# Fitting a nanobody to the helices of an Spx/MgsR protein

The surface this nanobody covers is mostly helical, a hydrophobic patch bordered by charged and polar side chains. It belongs to an Spx/MgsR family RNA polymerase-binding regulatory protein from Cyclobacteriaceae. Nothing here is measured: structures and binding effects alike are computational predictions.

Target: MKKLSVFGIKNCNTMKKTFDFLNENNIPYQFIDYKKQAPDVALLEKFLEKVSLESLINKKGTTYKKLNEEDKQKMESENSALNMLSSNSSMIKRPIIEFPNGDLVLGFEPEKILSKVV

Starting nanobody: QVQLVESGGGLVQAGGSLRLSCAASGSLSSFSYVGWYRQAPGKQRELVAVIFGDGDTRYADSVEGRSTISSDNAKNTVYLQLSSLKPEDTAVYYCNALLKLYSSDSELQQYWGQGTQVTVSS

Here is the predicted structure of the unmutated complex.
């Protein structure tokens, strides 16, 4: 089985669940840590070929919630949003799981993950 | 605490059939999915088949066309019907279930049975 690519930030509960699930089910993966390799706009544009901008944005964290209204409005437009996400990776949905066929699963969705690896 | 108990394994000749059962101590509706895994001697545990809460099913390539996974909600039991068995199907078969996650704060709760041996002789 070819490896999944798992994108995110290592130190959060959702990522721990993701790693625990993949390990328990013997699903091979490589982890791409945004803190070690900041996501550039090209990577984010690749994600947007498969998912919407709205789904890519983590609005529940403190970084998003601390944005002033001008910056929140910039998050509504793709070009300005991608620059902000590239500079503030905590506002990117995590995990993002890329399958060998190019499919994406956003967030920890064990049913979707399992259905795509079988 | 969920308990899963497998049964139905045994010795069978190549070309034969077996039906494995996984009886759960609680309602099947509490699970996101129930799956069957197997582990042959000297190999890693591998997924064989899975049935999801919506009734959708998936099969590993090695058993596709030779297996059927199904559920009986009244008996809280998931079945794996294996046919056209080959010596390479010899393994311990394990039932696995994941509880539904109702919030992002929910703990990941997976359960495994103790396994049932399937031995296919040539």
């Amino acid at each position: 089985m070819k490896k999944l690519s798992v994108f995110g930030i290592k130190n959060c509960n959702t990522m721990k669940k993701t790693f625990d699930f993949l390990n328990e089910n013997n699903i091979p993966y490589q982890f791409i840590d945004y803190k070690k390799q900041a996501p550039d706009v090209a990577l984010l544009e690749k994600f947007l070929e498969k998912v919407s901008l709205e789904s890519l944005i983590n609005k529940k964290g403190t970084t998003y919630k601390k944005l002033n209204e001008e910056d929140k409005q910039k998050m509504e437009s793709e070009n300005s949003a991608l620059n902000m996400l590239s500079s503030n990776s905590s506002m990117i949905k995590r995990p993002i799981i890329e399958f060998p066929n190019g499919d994406l699963v956003l967030g920890f969705e064990p049913e979707k993950i399992l259905s795509k690896v079988v | 605490q969920v308990q899963l108990v497998e049964s139905g394994g045994g010795l069978v000749q190549a070309g034969g059939s077996l039906r494995l059962s996984c009886a759960a101590s609680g309602s099947l509706s509490s699970f996101s999915y129930v799956g069957w895994y197997r582990q042959a001697p000297g190999k890693q545990r591998e997924l064989v088949a899975v049935i999801f809460g919506d009734g959708d099913t998936r099969y590993a390539d090695s058993v596709e066309g030779r297996s059927t996974i199904s559920s009986d909600n009244a008996k809280n039991t998931v079945y794996l019907q294996l046919s056209s068995l080959k010596p390479e199907d010899t393994a311990v078969y394990y039932c696995n279930a994941l509880l539904k996650l109702y919030s992002s704060d929910s703990e990941l709760q997976q359960y495994w049975g103790q396994g049932t041996q399937v031995t296919v002789s040539s």

Numbering is sequential along each chain, with no antibody scheme. Target F21, F108, P110, L114 and V118 supply the hydrophobic surface, while target K17, E24, N25, N26 and E111 offer hydrogen bonds. Each round mutates the incumbent, the best design so far. Mutations arrive in groups, so an outcome belongs to the whole group.

## CDR1 and CDR2 along the target's last helix

Round 1. If S32G, V50A and Y59R are made, the nanobody is predicted to bind far worse. In CDR1, S32 hydrogen-bonds to target E111, which glycine only grazes. In CDR2, alanine loses the contact of V50 with target L114, and R59 loses the tyrosine's faint touch on target V118. Framework Y37 also gives up its hydrogen bond to target N25, suggesting that the loosening spreads.

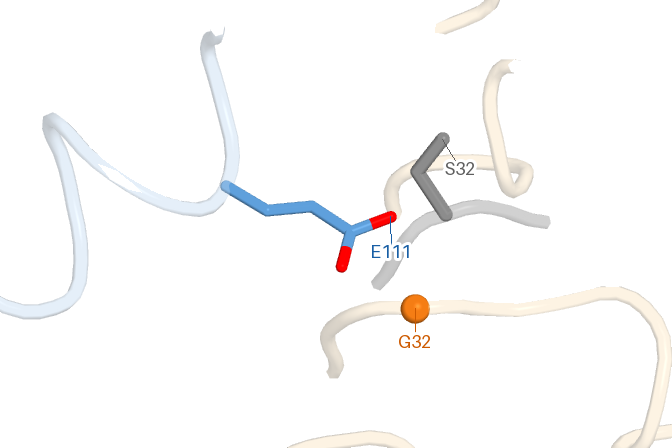
S32G beside target E111, with the old side chain in gray, the new one in orange and the target in blue. Throughout, dashed lines are the polar contacts of just the one model drawn; the text counts only contacts that most of the models share.

Round 2. The Y33N and R58G variant's predicted engagement with the target fades sharply. Y33 in CDR1 bridges target F21 and L114, while R58 in CDR2 lies against target S115 and V118. Both replacements remove considerable packing surface, which may be why the variant cannot be placed reliably on the target.

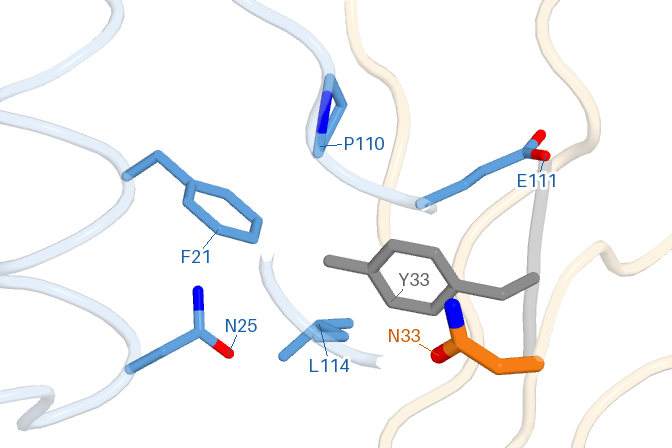
Y33N among target F21, N25, P110, E111 and L114.

Round 3. What R58E and L101I do to modelled binding is weaken it greatly. Glutamate reverses the charge beside target S115 and V118, and isoleucine reshapes the CDR3 side chain that meets target F108. No dependable complex emerges, so the new contacts are unknown.

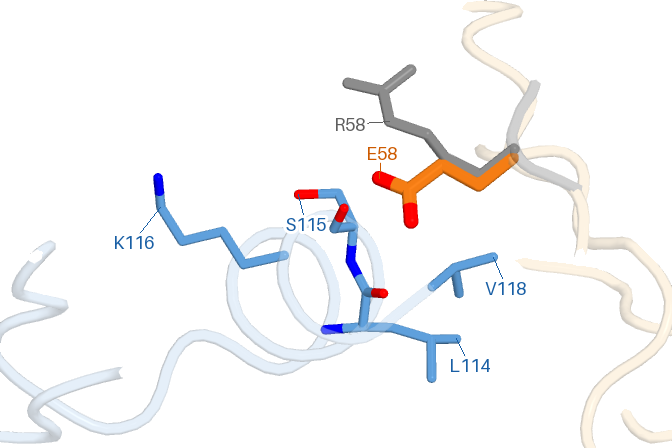
R58E laid onto the incumbent's pose, near target L114, S115, K116 and V118.

Round 4. With Y33F, F52Y and S103N, the nanobody is expected to bind much worse. Position 33 loses a hydroxyl, and one is added to CDR2's F52, which rests on target E111, L114 and S115. S103 in CDR3 only skims target K17. Conservative as these changes look, the pose becomes uncertain, and the contacts do not say why.

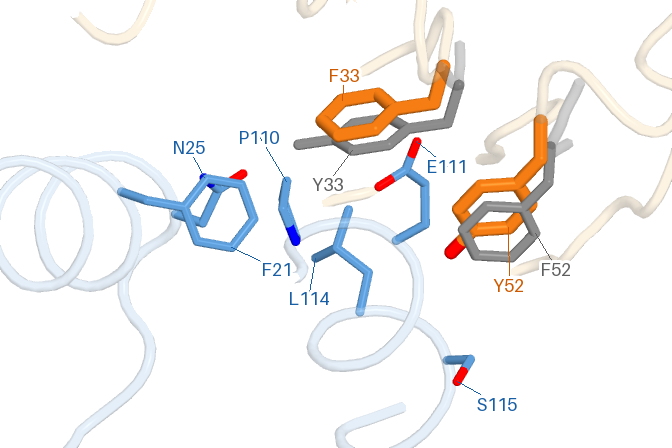
Y33F and F52Y with target F21, E111, L114 and S115.

Round 5. Computed engagement falls steeply for the F52D, L98E and S106A variant, which has no trustworthy pose. Acids replace the ring beside target E111 and the CDR3 leucine on target P110. Charge repulsion and the cost of burying carboxylates are plausible causes. S106 in CDR3 bonds to target K17 through its backbone, which alanine could in principle still do.

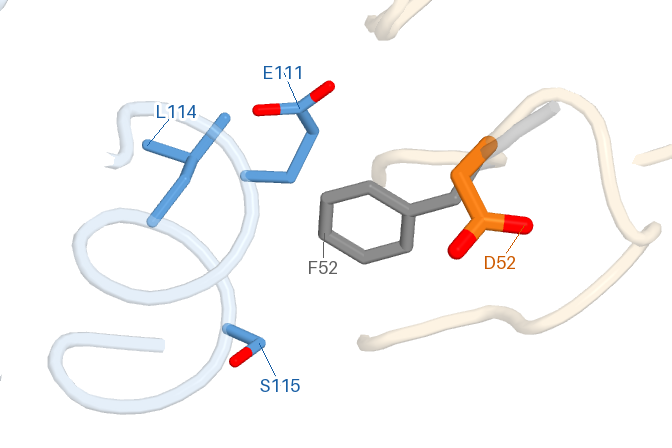
F52D superimposed on the incumbent's pose, with target E111, L114 and S115.

Round 6. What F52M, R58L and S106F do to predicted binding is weaken it severely. Methionine keeps the contact with target E111 but lets go of target L114 and S115. L58 adds target L114 to the arginine's partners, framework L47 loses that same leucine, and F106 retains the backbone bond to target K17. The added hydrophobic contact apparently cannot offset the losses.

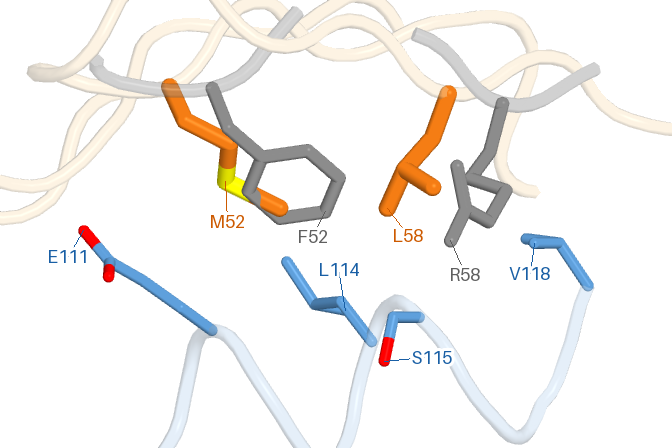
R58L and F52M against target E111, L114, S115 and V118.

## CDR3 and the helix from target K17 to N25

Round 7. If V50L, S106W and L108V are made, the nanobody is predicted to bind worse. L50 still meets target L114, and W106 leans on target K17 while keeping the backbone bond. In CDR3, L108 spans target D20, F21 and F108, whereas the shorter valine reaches target K17 and F108. Y33 also leaves target F21, and L47 and F52 leave target L114, so poorer coverage of the hydrophobic patch may be responsible.

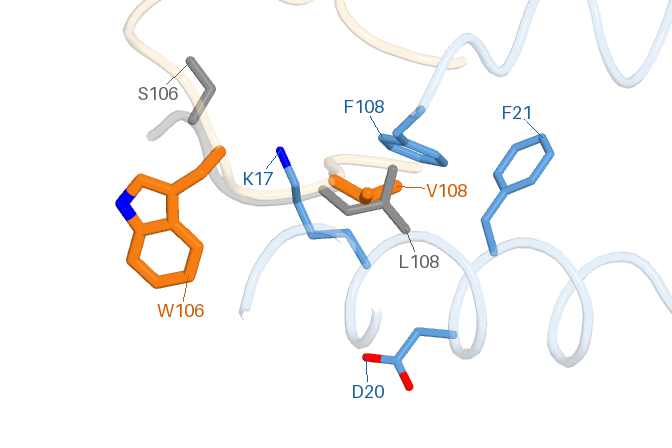
L108V and S106W with target K17, D20, F21 and F108.

Round 8. The V50L and Q110N variant's modelled engagement drops heavily. Q110 in CDR3 rests against target E24 and hydrogen-bonds to target N25. Asparagine, one methylene shorter, bonds to target E24 instead, which suggests that reach matters. L50 stays on target L114, while L47 again loses it.

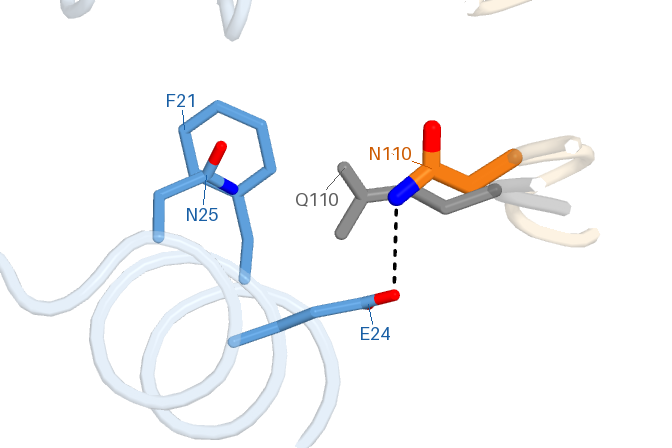
Q110N beside target F21, E24 and N25.

## Around target E111 and L114

Round 9. The expected effect of S32V, F52L and L101A is much weaker binding. Valine removes the hydroxyl beside target E111, leucine replaces the flat ring on the last helix, and alanine shortens the side chain reaching target F108. Together these may leave too little to hold the nanobody, whose placement is unresolved.

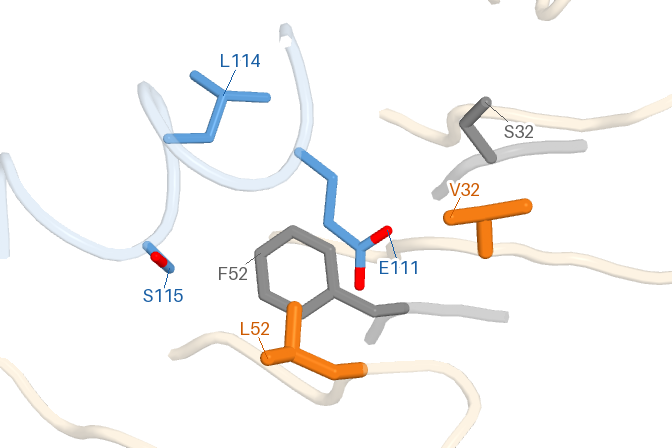
F52L and S32V near target E111, L114 and S115.

Round 10. Given Y33L, F52L and R58I, the nanobody is predicted to bind far worse. Three residues covering target F21 and the last helix become branched aliphatics, and no convincing pose results. Hydrophobicity alone seems insufficient for this surface.

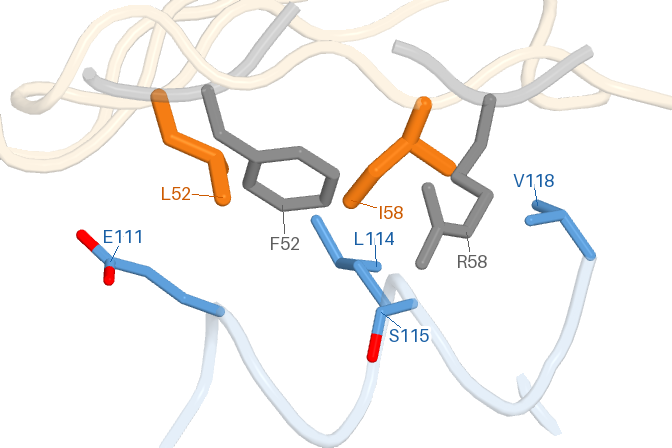
R58I and F52L with target E111, L114, S115 and V118.

Round 11. The Y33Q and Y59F variant's computed engagement fades greatly. A flexible polar amide replaces the ring between target F21 and L114, probably a poor match for those nonpolar neighbours. Position 59, at the fringe near target V118, loses only a hydroxyl. The complex is too uncertain to show new contacts.

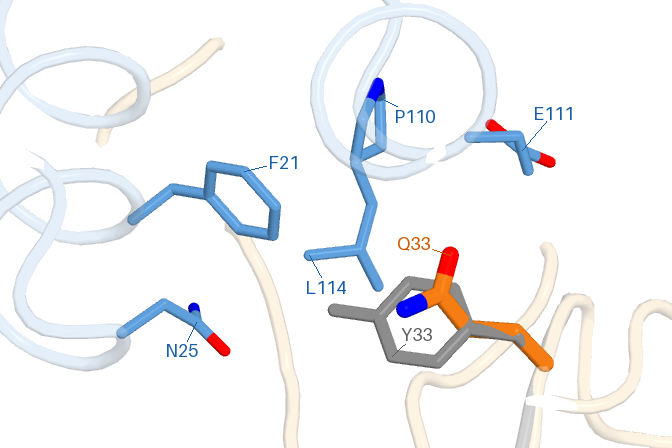
Y33Q laid onto the incumbent's pose, among target F21, N25, P110, E111 and L114.

## The charged edges at target K17 and E111

Round 12. What S32N, S104K and S106H do to predicted binding is weaken it drastically. Asparagine adds bulk beside target E111. Both CDR3 serines bond to target K17 through their backbones, and a lysine placed there could repel it, though no reliable pose confirms this.

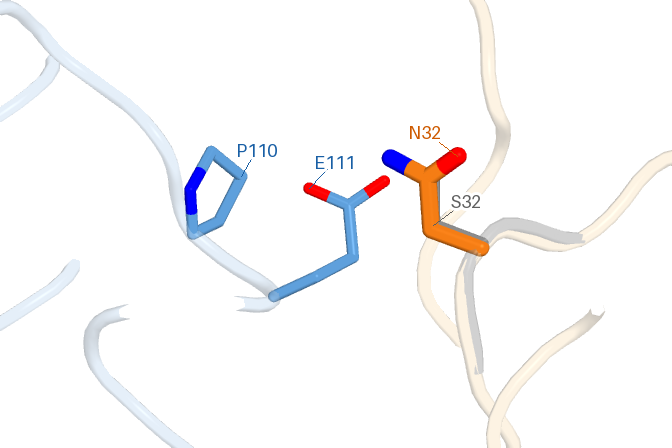
S32N overlaid on the incumbent's pose, beside target P110 and E111.

Round 13. If S32E, Y33M and S104F are made, modelled binding is far worse and the pose is doubtful. Glutamate brings a like charge toward target E111, methionine replaces the rigid ring on target F21 and L114, and phenylalanine enlarges the loop at target K17. Any of these could contribute. The starting design is still the incumbent.

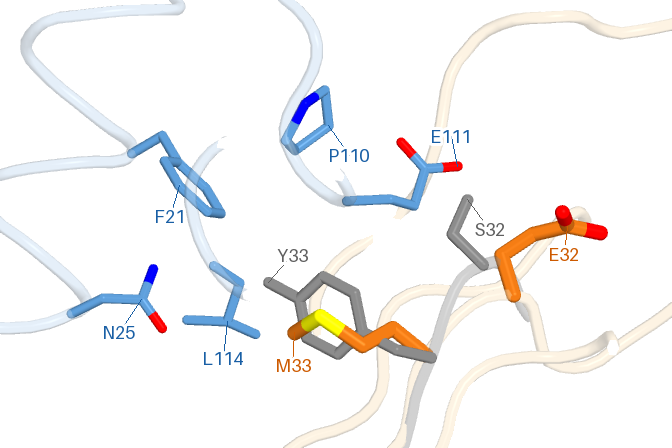
Y33M and S32E with target F21, N25, P110, E111 and L114.

Round 14. The S30R, Y33V and S106D variant's predicted engagement intensifies. Position 30 in CDR1 has no lasting target contact before or after. V33 keeps target L114 but releases target F21, which L98 now covers. L108 gains target P110 and Y37 settles against target N25, while S32 loses its bond to target E111 and L47 leaves target L114.

D106 only brushes target K17, without the backbone bond, although their opposite charges may still attract. The compact valine may let its neighbours repack, but its share cannot be separated out. All three mutations pass into the new incumbent.

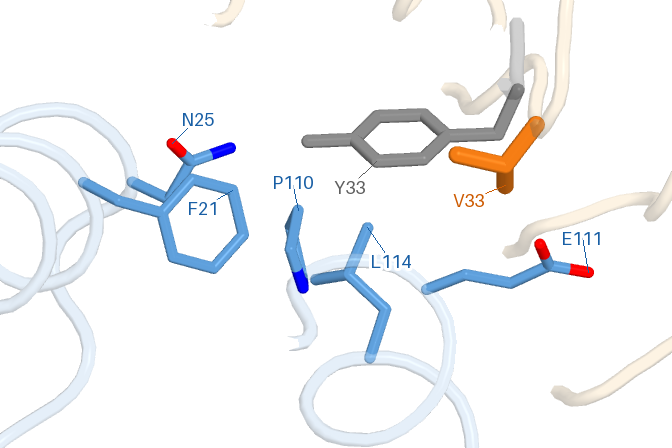
Y33V among target F21, N25, P110, E111 and L114.

## Polar contacts at the helix ends

Round 15. What S32N, Y59H and Q110I do to computed binding is weaken it greatly. The incumbent's Q110 hydrogen-bonds to both target E24 and N25, which an isoleucine side chain cannot do. S32 and Y59 only graze target E111 and V118, respectively. The lost amide is therefore a reasonable suspect, though the variant's placement is unreliable.

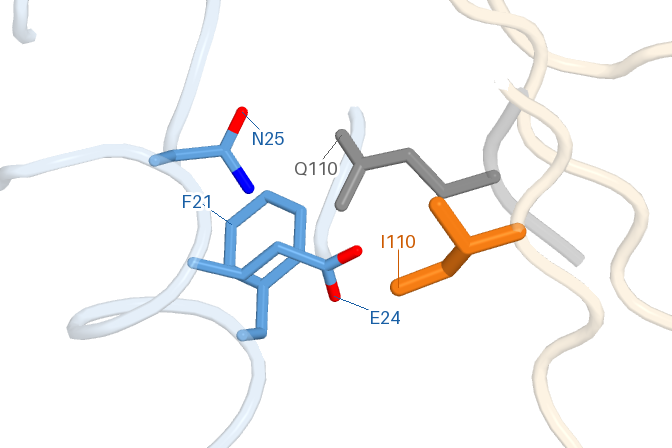
Q110I beside target F21, E24 and N25.

Round 16. With S104G, E107G and Q110D, the nanobody is expected to bind far worse. It also sits differently: D110 forms a salt bridge with target K60 in place of the glutamine's bonds to target E24 and N25. Positions 104 and 107 lose their light touch on target K17, and G107 skims target R94. The glycines may slacken CDR3, and a new salt bridge need not mean a better interface.

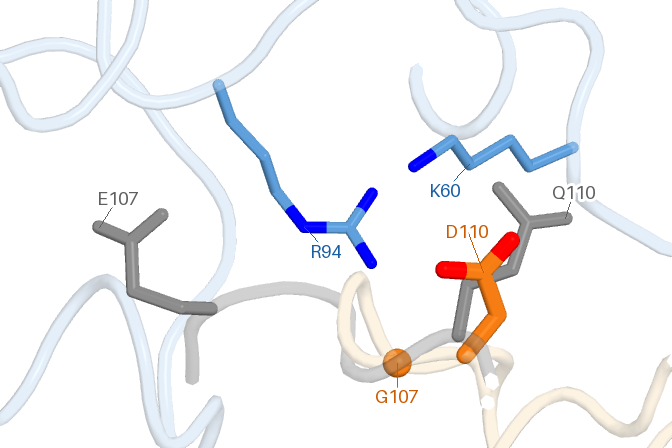
Q110D and E107G with target K60 and R94, the incumbent laid onto the variant's pose.

Round 17. The R58E and S104D variant's modelled engagement falls sharply, leaving no credible pose. The incumbent's R58 hydrogen-bonds to the backbone of target S115 and lies on target V118. Glutamate cannot donate such a bond and may suit the helix's electronegative end poorly. Any attraction between D104 and target K17 apparently fails to compensate.

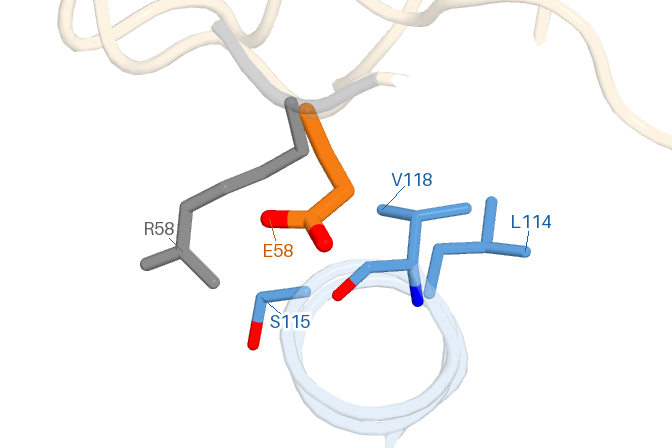
R58E laid onto the incumbent's pose, near target L114, S115 and V118.

## Loop positions in and around the contact surface

Round 18. What G53S and Q109V do to predicted binding is strengthen it. Neither position 53 in CDR2 nor 109 in CDR3 holds the target, before or after. Elsewhere, S104 and D106 regain backbone bonds to target K17, and Q110 picks up target F21 as L98 releases it. Serine is less flexible than glycine and valine favors extended backbones, so the pair may act by shaping the loops. Both join the incumbent.

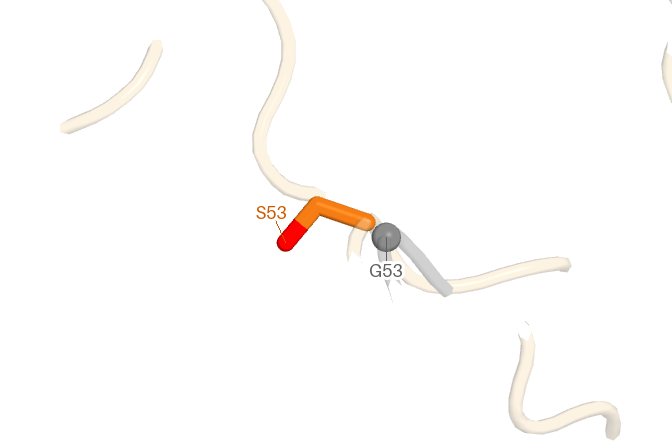
G53S, with no target residue near enough to draw.

Round 19. If V33Y, K100R and E107D are made, the nanobody is predicted to bind far worse. V33 sits against target E111 and L114, while in CDR3, K100 has no stable target contact and E107 just reaches target K17. The original tyrosine may no longer fit the repacked interface, or the other mutations may disturb CDR3. Without a dependable pose, both remain possible.

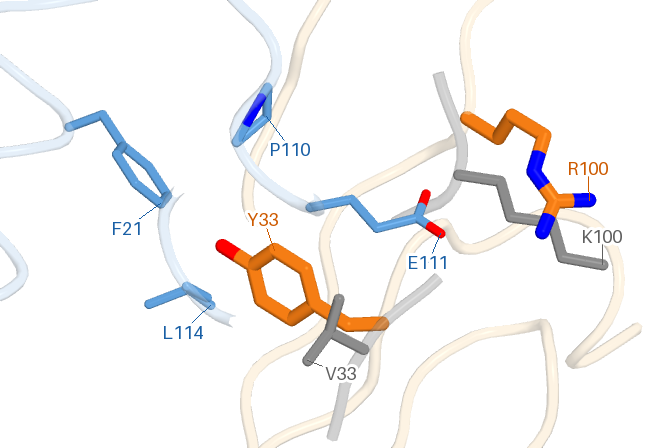
V33Y and K100R with target F21, P110, E111 and L114.

## The whole interface

The best design overall is that of round 18. It carries S30R, Y33V, G53S, S106D and Q109V, and is predicted to bind better than the start, through a confidently modelled interface.

Final nanobody: QVQLVESGGGLVQAGGSLRLSCAASGSLSRFSVVGWYRQAPGKQRELVAVIFSDGDTRYADSVEGRSTISSDNAKNTVYLQLSSLKPEDTAVYYCNALLKLYSSDDELVQYWGQGTQVTVSS

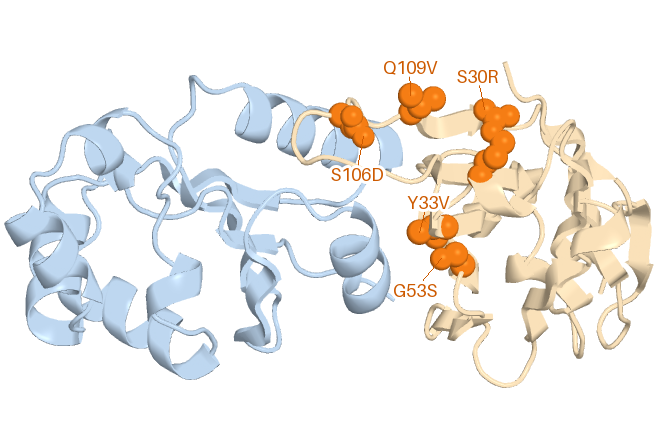
The final complex, with the target pale blue, the nanobody pale orange and the side chains that differ from the start as orange spheres.

Along the target's last helix, the predictions favor a compact hydrophobic V33 on target E111 and L114, an aromatic F52 on target E111 and S115, and L47 and the long, cationic R58 on target V118. In CDR3 they favor leucines at 101 and 108, which together cover target F21, F108 and P110, and a loop shape that presents the backbones of 104 and 106 to target K17. Glutamine at 110 has the reach to bond with target E24 and N25, supported by hydrogen bonds from framework Y37, R45 and W112.

The predictions disfavor replacing F52, R58 or Q110, trimming the CDR3 leucines, or putting a polar side chain at 33, although each was tested only alongside other mutations. They favor keeping those contacts while adjusting the loops around them.